Student: The target is a DUF1877 family protein from Cyanophyceae: MGTTIWVLSKSKMTEGDDLDHSALFYAVEMLDPICEKLGLVKLSSFLDWTDFNINMSEDEEFPDEDTLRDTTSWFSPSEALPMLRALREYVKNSESERKSLFEQGKEHLSEELIEDLEDCIAKVEQISADGDLFHFCVVM

The starting nanobody is: QLQLVESGGGLVQAGGSLRLSCTASGSVYAMGWFRQGPGKEREFVAYIDWTNGNTYYADSVKGRFTISRDNAKNTLYLQMNSLKSEDTAVYYCAAASFSDDGAYVWGKGTRVTVSS

Here is the predicted structure of the unmutated complex.
Amino acid sequence: MGTTIWVLSKSKMTEGDDLDHSALFYAVEMLDPICEKLGLVKLSSFLDWTDFNINMSEDEEFPDEDTLRDTTSWFSPSEALPMLRALREYVKNSESERKSLFEQGKEHLSEELIEDLEDCIAKVEQISADGDLFHFCVVM
Amino acid sequence: QLQLVESGGGLVQAGGSLRLSCTASGSVYAMGWFRQGPGKEREFVAYIDWTNGNTYYADSVKGRFTISRDNAKNTLYLQMNSLKSEDTAVYYCAAASFSDDGAYVWGKGTRVTVSS
């Protein structure tokens, strides 16, 4: 079982989507410095860890949807999209640089990273078109 | 590699108070306390989301324990009040980070003994 990222919208609070974004999750720590060098907001700024932490608590008291909506952080797509698009171009540019974003033994995830970014961008663009807010939900 | 160092454990009388600390050596995104009593499985106590400050507590400690953080010192605290013998355990600090396959990074633990 690996940790992944789902794209959630504030209004819908969907149960996540049909596609996990595990390659993106494992690349965040190495992508953040790239965001900084490009003068862009860090990818990690848009993560919400609430679901991950509740699952680690073995929770019998999972908060209801309205409570989660009201107590977690939500972000404008316009704050994230320039960064996400720049990261997509960066990772498409070189297979060797894309592989270097992952620990030894996880380089196979580099093949999925482009698809994860493209799917996340498409979802965040749809949320923007809906006039909504989003976050990247970290899920176990 | 992220390291977590707990302190503050000890022997205390029932009804007493104790404060645990945990200092992280690197970036963290959520931190919490777990405990393992004699002959028991490790169980959740409390956690705090490091980015937004939201807190969550196990039912057995609600109203008695308070989790908090000091971002400048990269330090997590657990204030334990109204201690009971059932709170006797080794208390572990744990942190969420990108460096593991969906698991917390764990500290070595600090022992708390509550005497009757």

Tutor: All structures and binding effects here are computed rather than measured, so they may be mistaken.

Student: Numbering sequentially along each chain, what does the binder candidate Y29→K/D101→E/Y104→W do?

Tutor: It is expected to hurt, so the starting design remains the baseline. Binder Y29, in the CDR1 loop, originally rests on target S44 and W49. In CDR3, D101 grazes target T3, while Y104 lies against target F52 and M56 and hydrogen-bonds to N53. The candidate cannot be placed reliably, so its new contacts are unknown.

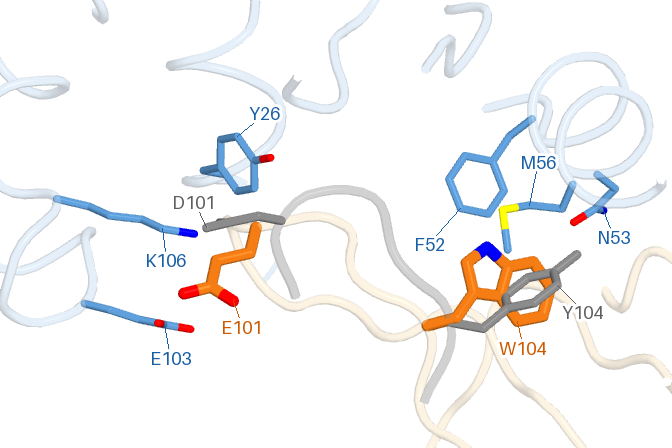
Y104→W and D101→E are overlaid on the baseline pose near target F52, N53 and E103, with old side chains gray, new ones orange and target residues blue. Each close-up shows one of several predicted models, with close polar atoms joined by dashes; some don't hold up in repeat predictions, and the text doesn't count them.

Student: What about Y29→L/T51→P/Y104→F?

Tutor: This is predicted to impair binding, and no dependable pose emerges. Leucine removes the ring beside target W49, phenylalanine lacks a hydroxyl for target N53, and proline could distort CDR2, where T51 has no stable contact. Any of these might matter.

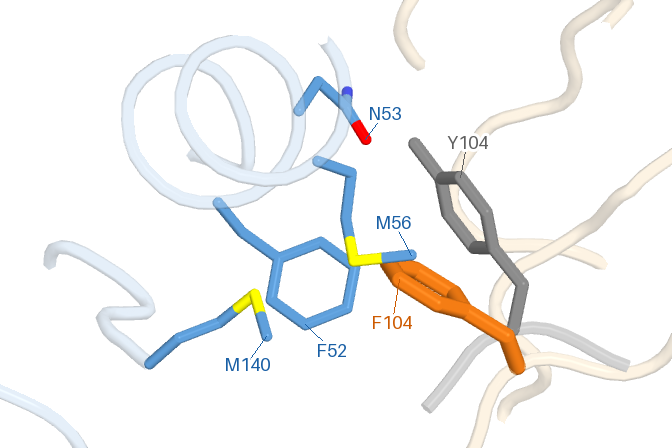
Y104→F is overlaid on the baseline pose near target F52, N53 and M56.

Student: And D100→W/G102→W/Y104→A?

Tutor: These CDR3 mutations are computed to be unfavorable. In the baseline, D100 brushes target Y26 and the G102 backbone hydrogen-bonds to target T3. The new placement is uncertain, but tryptophans may crowd the loop while alanine uncovers target F52 and M56.

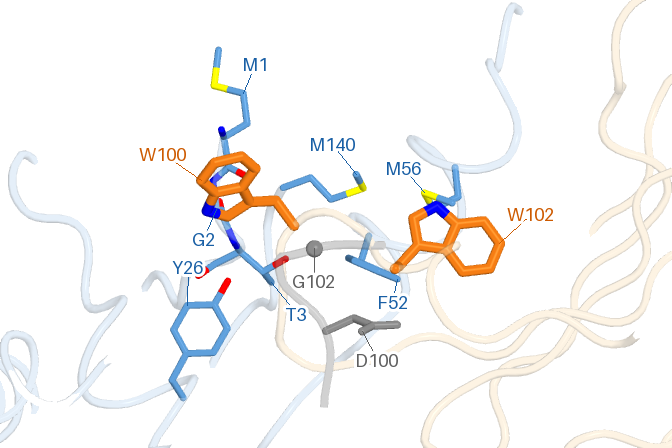
G102→W and D100→W are superimposed on the baseline pose near target T3, Y26 and M140.

Student: How does Y29→F/N52→R/F98→Y fare?

Tutor: It is expected to reduce affinity, with no trustworthy pose. Binder N52 only skims target D48 and S73, but F98 nestles among target F25, V28, E29, L47 and W49. An added hydroxyl may suit that largely nonpolar pocket poorly, though its effect is not isolated.

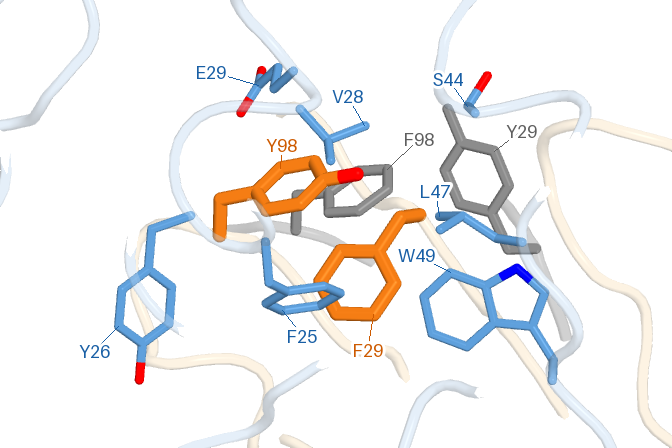
F98→Y and Y29→F appear with target F25, S44 and W49.

Student: What happens with S97→M/Y104→F?

Tutor: The pair is expected to hurt, and its position on the target is unresolved. Binder S97 lies at the edge of target F25 and W49, where methionine may not fit. Losing the hydroxyl at binder 104 is another possible cause.

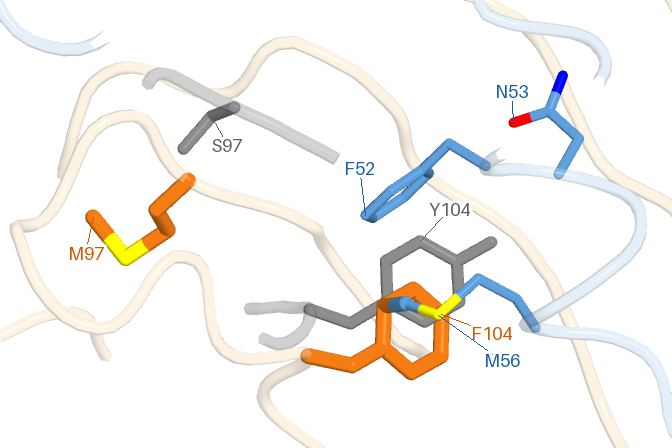
Y104→F and S97→M are shown with target F52, N53 and M56.

Student: What about D100→Y/A103→P?

Tutor: This is predicted to improve binding greatly and becomes the baseline. Where aspartate only brushes target Y26, tyrosine lies against Y26, K106 and L109. Proline replaces an alanine with no lasting contact and meets target F52 and M140. Both plausibly bury more nonpolar surface, and proline may also stiffen CDR3.

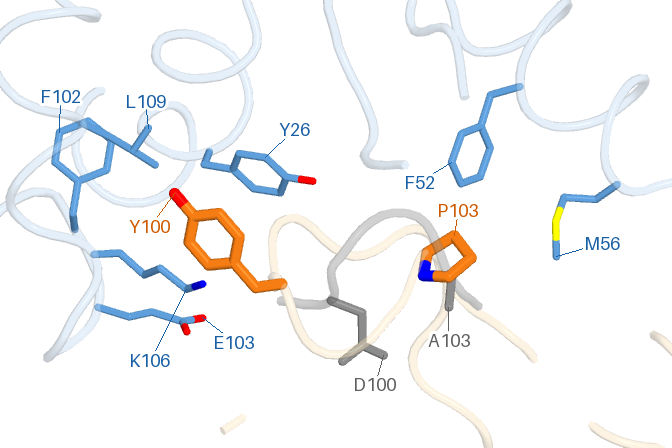
D100→Y and A103→P appear with target Y26, F52, K106 and L109.

Student: And S99→G/Y100→D?

Tutor: That is computed to be unfavorable and is dropped. Glycine loses serine's hydrogen bond to target E103 and only grazes Y26. Aspartate trades the ring's packing for a salt bridge to target K106, but sits near the similarly charged E103. Binder Y56 also leaves target T50.

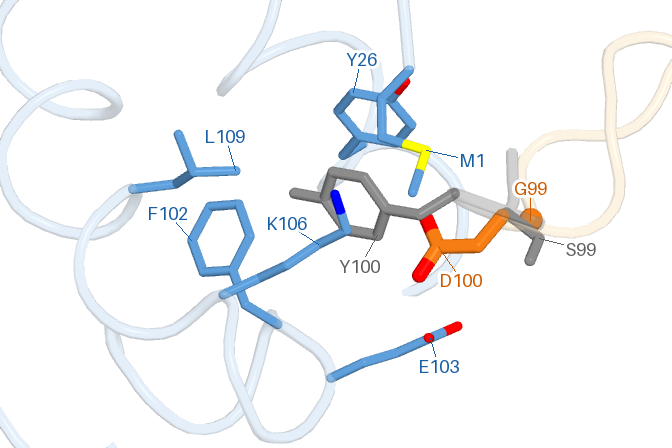
Y100→D and S99→G are drawn with target Y26, E103 and K106.

Student: What does A30→L/Y47→S/P103→M do?

Tutor: It is expected to enhance affinity, and all three mutations carry forward. In CDR1, A30 touches target W49, whereas the longer leucine reaches F52, N53 and M56. Just before CDR2, serine replaces tyrosine's packing against target N53 with a hydrogen bond. Methionine keeps proline's contacts with target F52 and M140, and binder F44 gains target M56. Together they may fit this hydrophobic patch more closely.

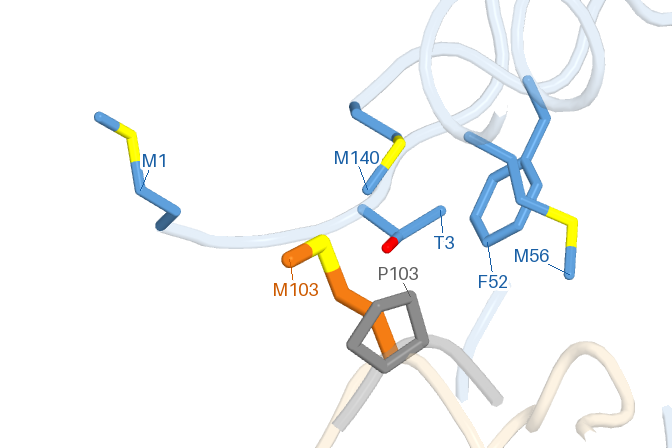
P103→M is shown beside target F52, M56 and M140.

Student: How about Y29→N/S47→N/Y56→R?

Tutor: This is expected to hurt badly, leaving no credible pose. It removes the binder's rings at 29, against target S44 and W49, and at 56, just past CDR2 against target N53. Asparagine may also be too long to reproduce serine's hydrogen bond.

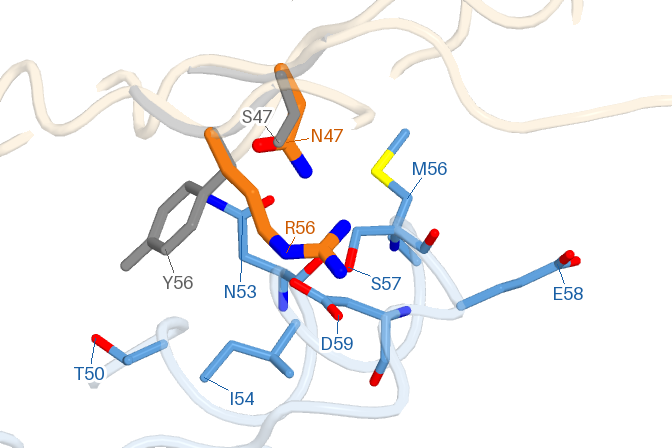
Y56→R and S47→N are overlaid on the baseline pose near target T50, N53 and I54.

Student: What comes of A96→V/Y100→D?

Tutor: The pair is predicted to improve binding and becomes the baseline. At the start of CDR3, valine meets target W49 and F52 as alanine does, perhaps filling the space better. Aspartate gives up target L109 but retains Y26 and K106, forming a salt bridge with the lysine. Since Y100→D also occurs in an unfavorable pair, the accompanying mutation or the changed baseline probably matters.

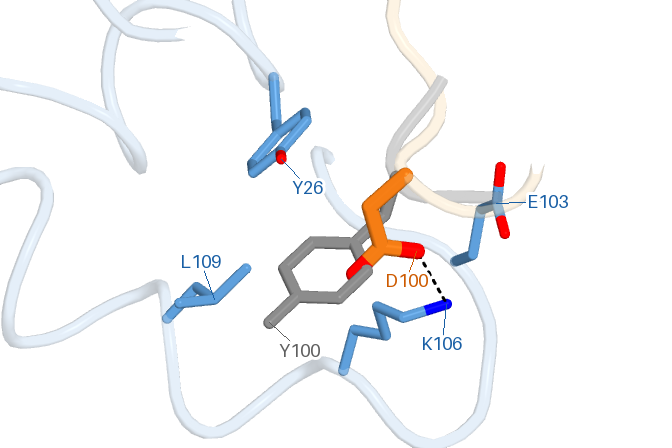
Y100→D appears with target Y26, K106 and L109.

Student: And N54→T/F98→W?

Tutor: These are expected to reduce affinity sharply. In CDR2, threonine loses asparagine's hydrogen bond to target S73. Tryptophan keeps target F25 and E29 but loses V28, L47 and W49, suggesting that it is too large to settle into phenylalanine's pocket.

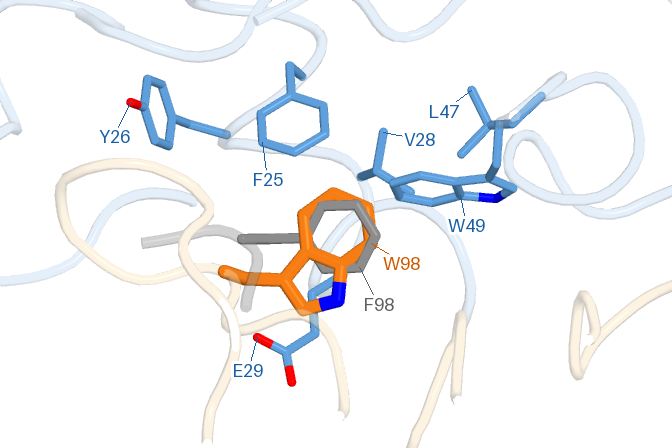
F98→W is drawn with target F25, V28, E29, L47 and W49.

Student: What about D49→Y/N52→T/S99→G?

Tutor: This is computed to be strongly unfavorable, without a reliable placement. Binder D49 only skims target L47 and W49, and binder N52 grazes target S73, so those contacts explain little. Glycine again removes the serine that bonds to target E103 and may loosen CDR3.

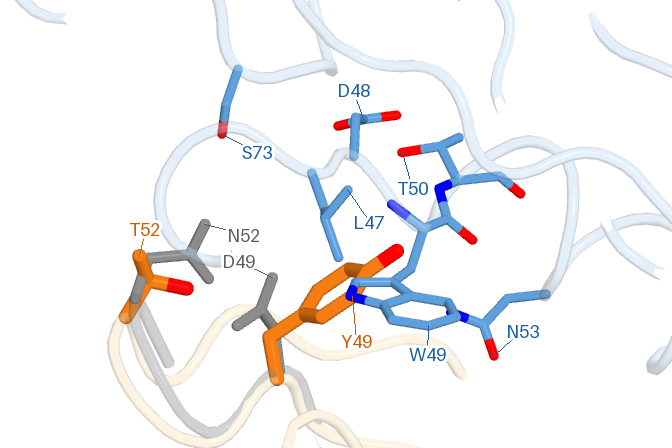
D49→Y and N52→T are superimposed on the baseline pose near target L47, W49 and S73.

Student: How does Y29→F/V96→A compare?

Tutor: It is predicted to impair binding severely. Binder Y29 now rests on target E29 and S44, whereas phenylalanine merely brushes W49. Alanine loses valine's hold on target W49 and F52, and the binder shifts, taking its F44 off target M56 and S57. Valine's bulk may help seat the interface, though it does not change alone.

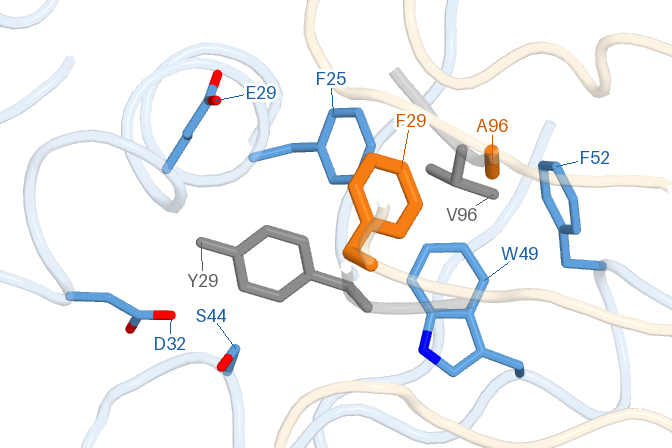
Y29→F and V96→A appear with target E29, S44, W49 and F52.

Student: And D49→E/F98→Y/Y104→K?

Tutor: Those are expected to hurt greatly, and the new contacts cannot be assigned. Besides lengthening a peripheral acid, they add a hydroxyl to binder F98 and put a charge in place of the ring covering target F52 and M56. Burying those polar groups would probably be costly.

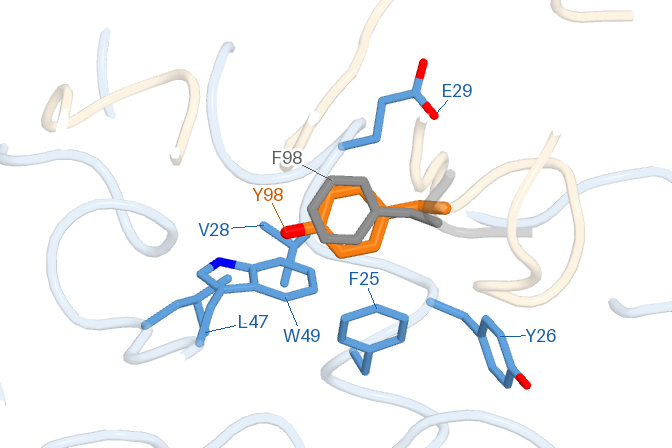
F98→Y is shown among target F25, V28, L47 and W49.

Student: What does Y56→H/F98→V/Y104→L do?

Tutor: It is computed to be highly unfavorable, with no convincing pose. Binder Y56 now spans target W49, T50 and N53, and all three mutations shrink aromatic side chains at the interface. Valine and leucine remain hydrophobic, so size and flat shape may matter too.

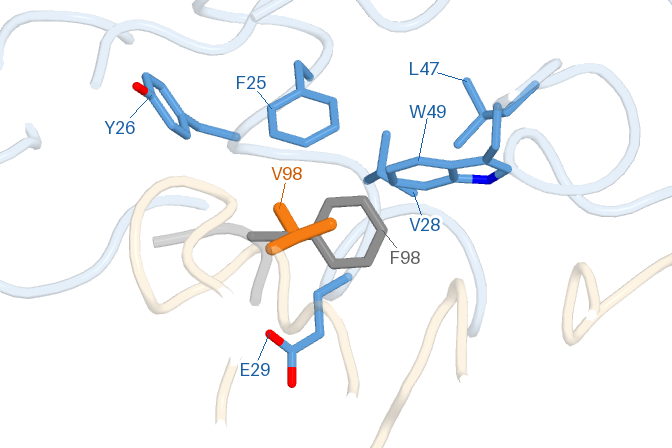
F98→V is drawn with target F25, V28, L47 and W49.

Student: How about Y29→R/Y104→F?

Tutor: This is expected to reduce affinity substantially. Arginine could in principle pair with target E29, which the tyrosine touches, but no dependable pose supports that. Binder Y104 contacts target F52 and M56 without its earlier hydrogen bond, so the contacts do not explain why phenylalanine would hurt, if it does.

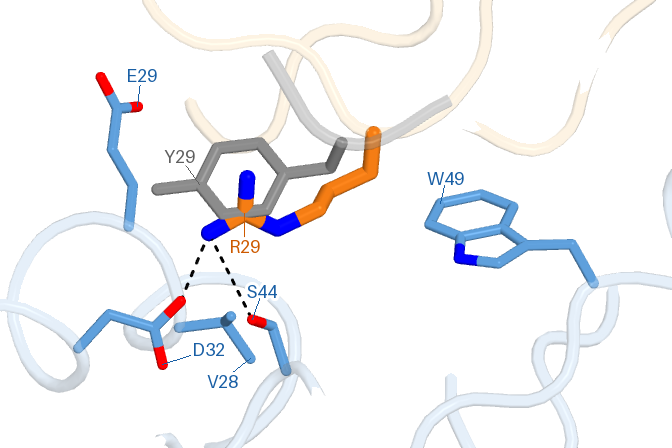
Y29→R appears near target E29, D32 and S44.

Student: What happens with S47→A/Y56→Q?

Tutor: Predicted binding is about the same, so the baseline stays. Alanine loses serine's hydrogen bond to target N53, while glutamine makes one, keeping target T50 but leaving W49. One bond may compensate for the other, although the binder also shifts and gains contacts with target E58.

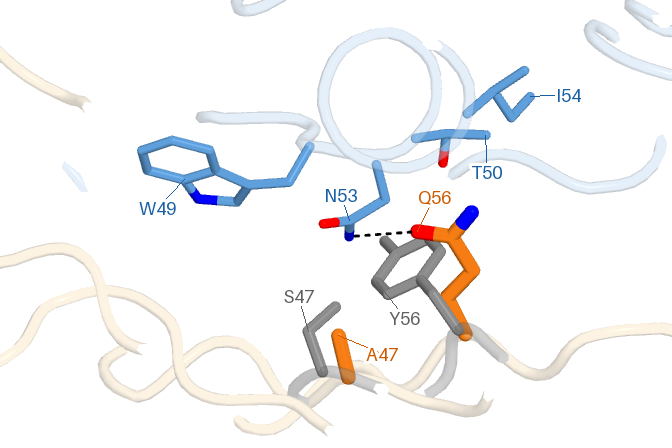
Y56→Q and S47→A are shown with target W49, T50 and N53.

Student: And Y29→F/L30→P?

Tutor: The pair is computed to be roughly neutral and is not kept. Phenylalanine retains target S44 and exchanges E29 for W49, while proline preserves leucine's current contacts with target W49 and F52. Binder D49 takes over from S47 in bonding to target N53. Tolerance of Y29→F here points toward V96→A as the earlier problem, without proving it.

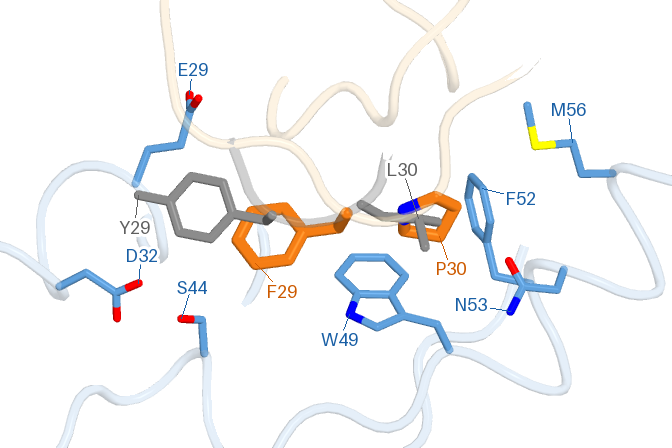
L30→P and Y29→F appear with target S44, W49 and F52.

Student: Which design is best overall?

Tutor: The baseline carrying A30→L/Y47→S/A96→V/A103→M, with position 100 back at aspartate. These mutations are predicted to improve binding greatly over the start, and the interface is modelled with confidence.

Its sequence is: QLQLVESGGGLVQAGGSLRLSCTASGSVYLMGWFRQGPGKEREFVASIDWTNGNTYYADSVKGRFTISRDNAKNTLYLQMNSLKSEDTAVYYCAAVSFSDDGMYVWGKGTRVTVSS

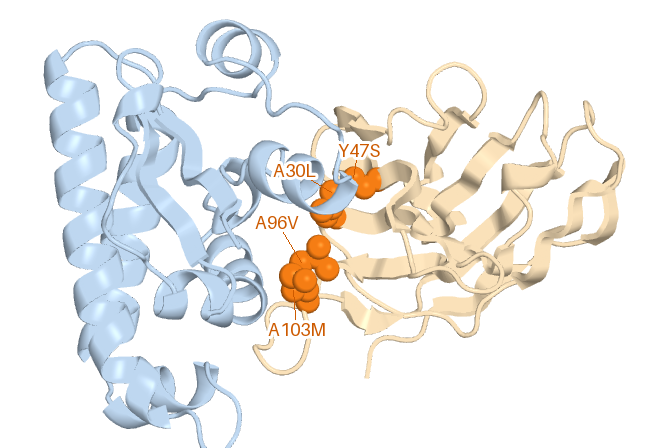
The final complex shows the target in pale blue and the binder in pale orange, with side chains that differ from the start as orange spheres.

Student: What does this target want from a binder?

Tutor: The predictions favor close hydrophobic coverage of target W49, F52 and M56. Binder L30 and V96 supply medium-sized nonpolar side chains against the first two, M103 and Y104 cover the latter two, and framework F34 and F44 add rings against target M56. Phenylalanine at binder 98 appears well matched to the pocket lined by target F25, V28, L47 and W49.

Around that core, they favor a hydrogen-bond partner for target N53, supplied by binder S47 though apparently replaceable. Binder N54 and S99 offer small polar groups to target S73 and E103, respectively. Binder 100 can meet target Y26 and K106 with either tyrosine or aspartate, and binder 29 does best with an aromatic ring.

The predictions argue against replacing binder F98 or Y104, removing the ring at 29, shrinking V96 or putting glycine at 99. Each warning comes from mutations made in combination, so the blame on any single position remains an inference.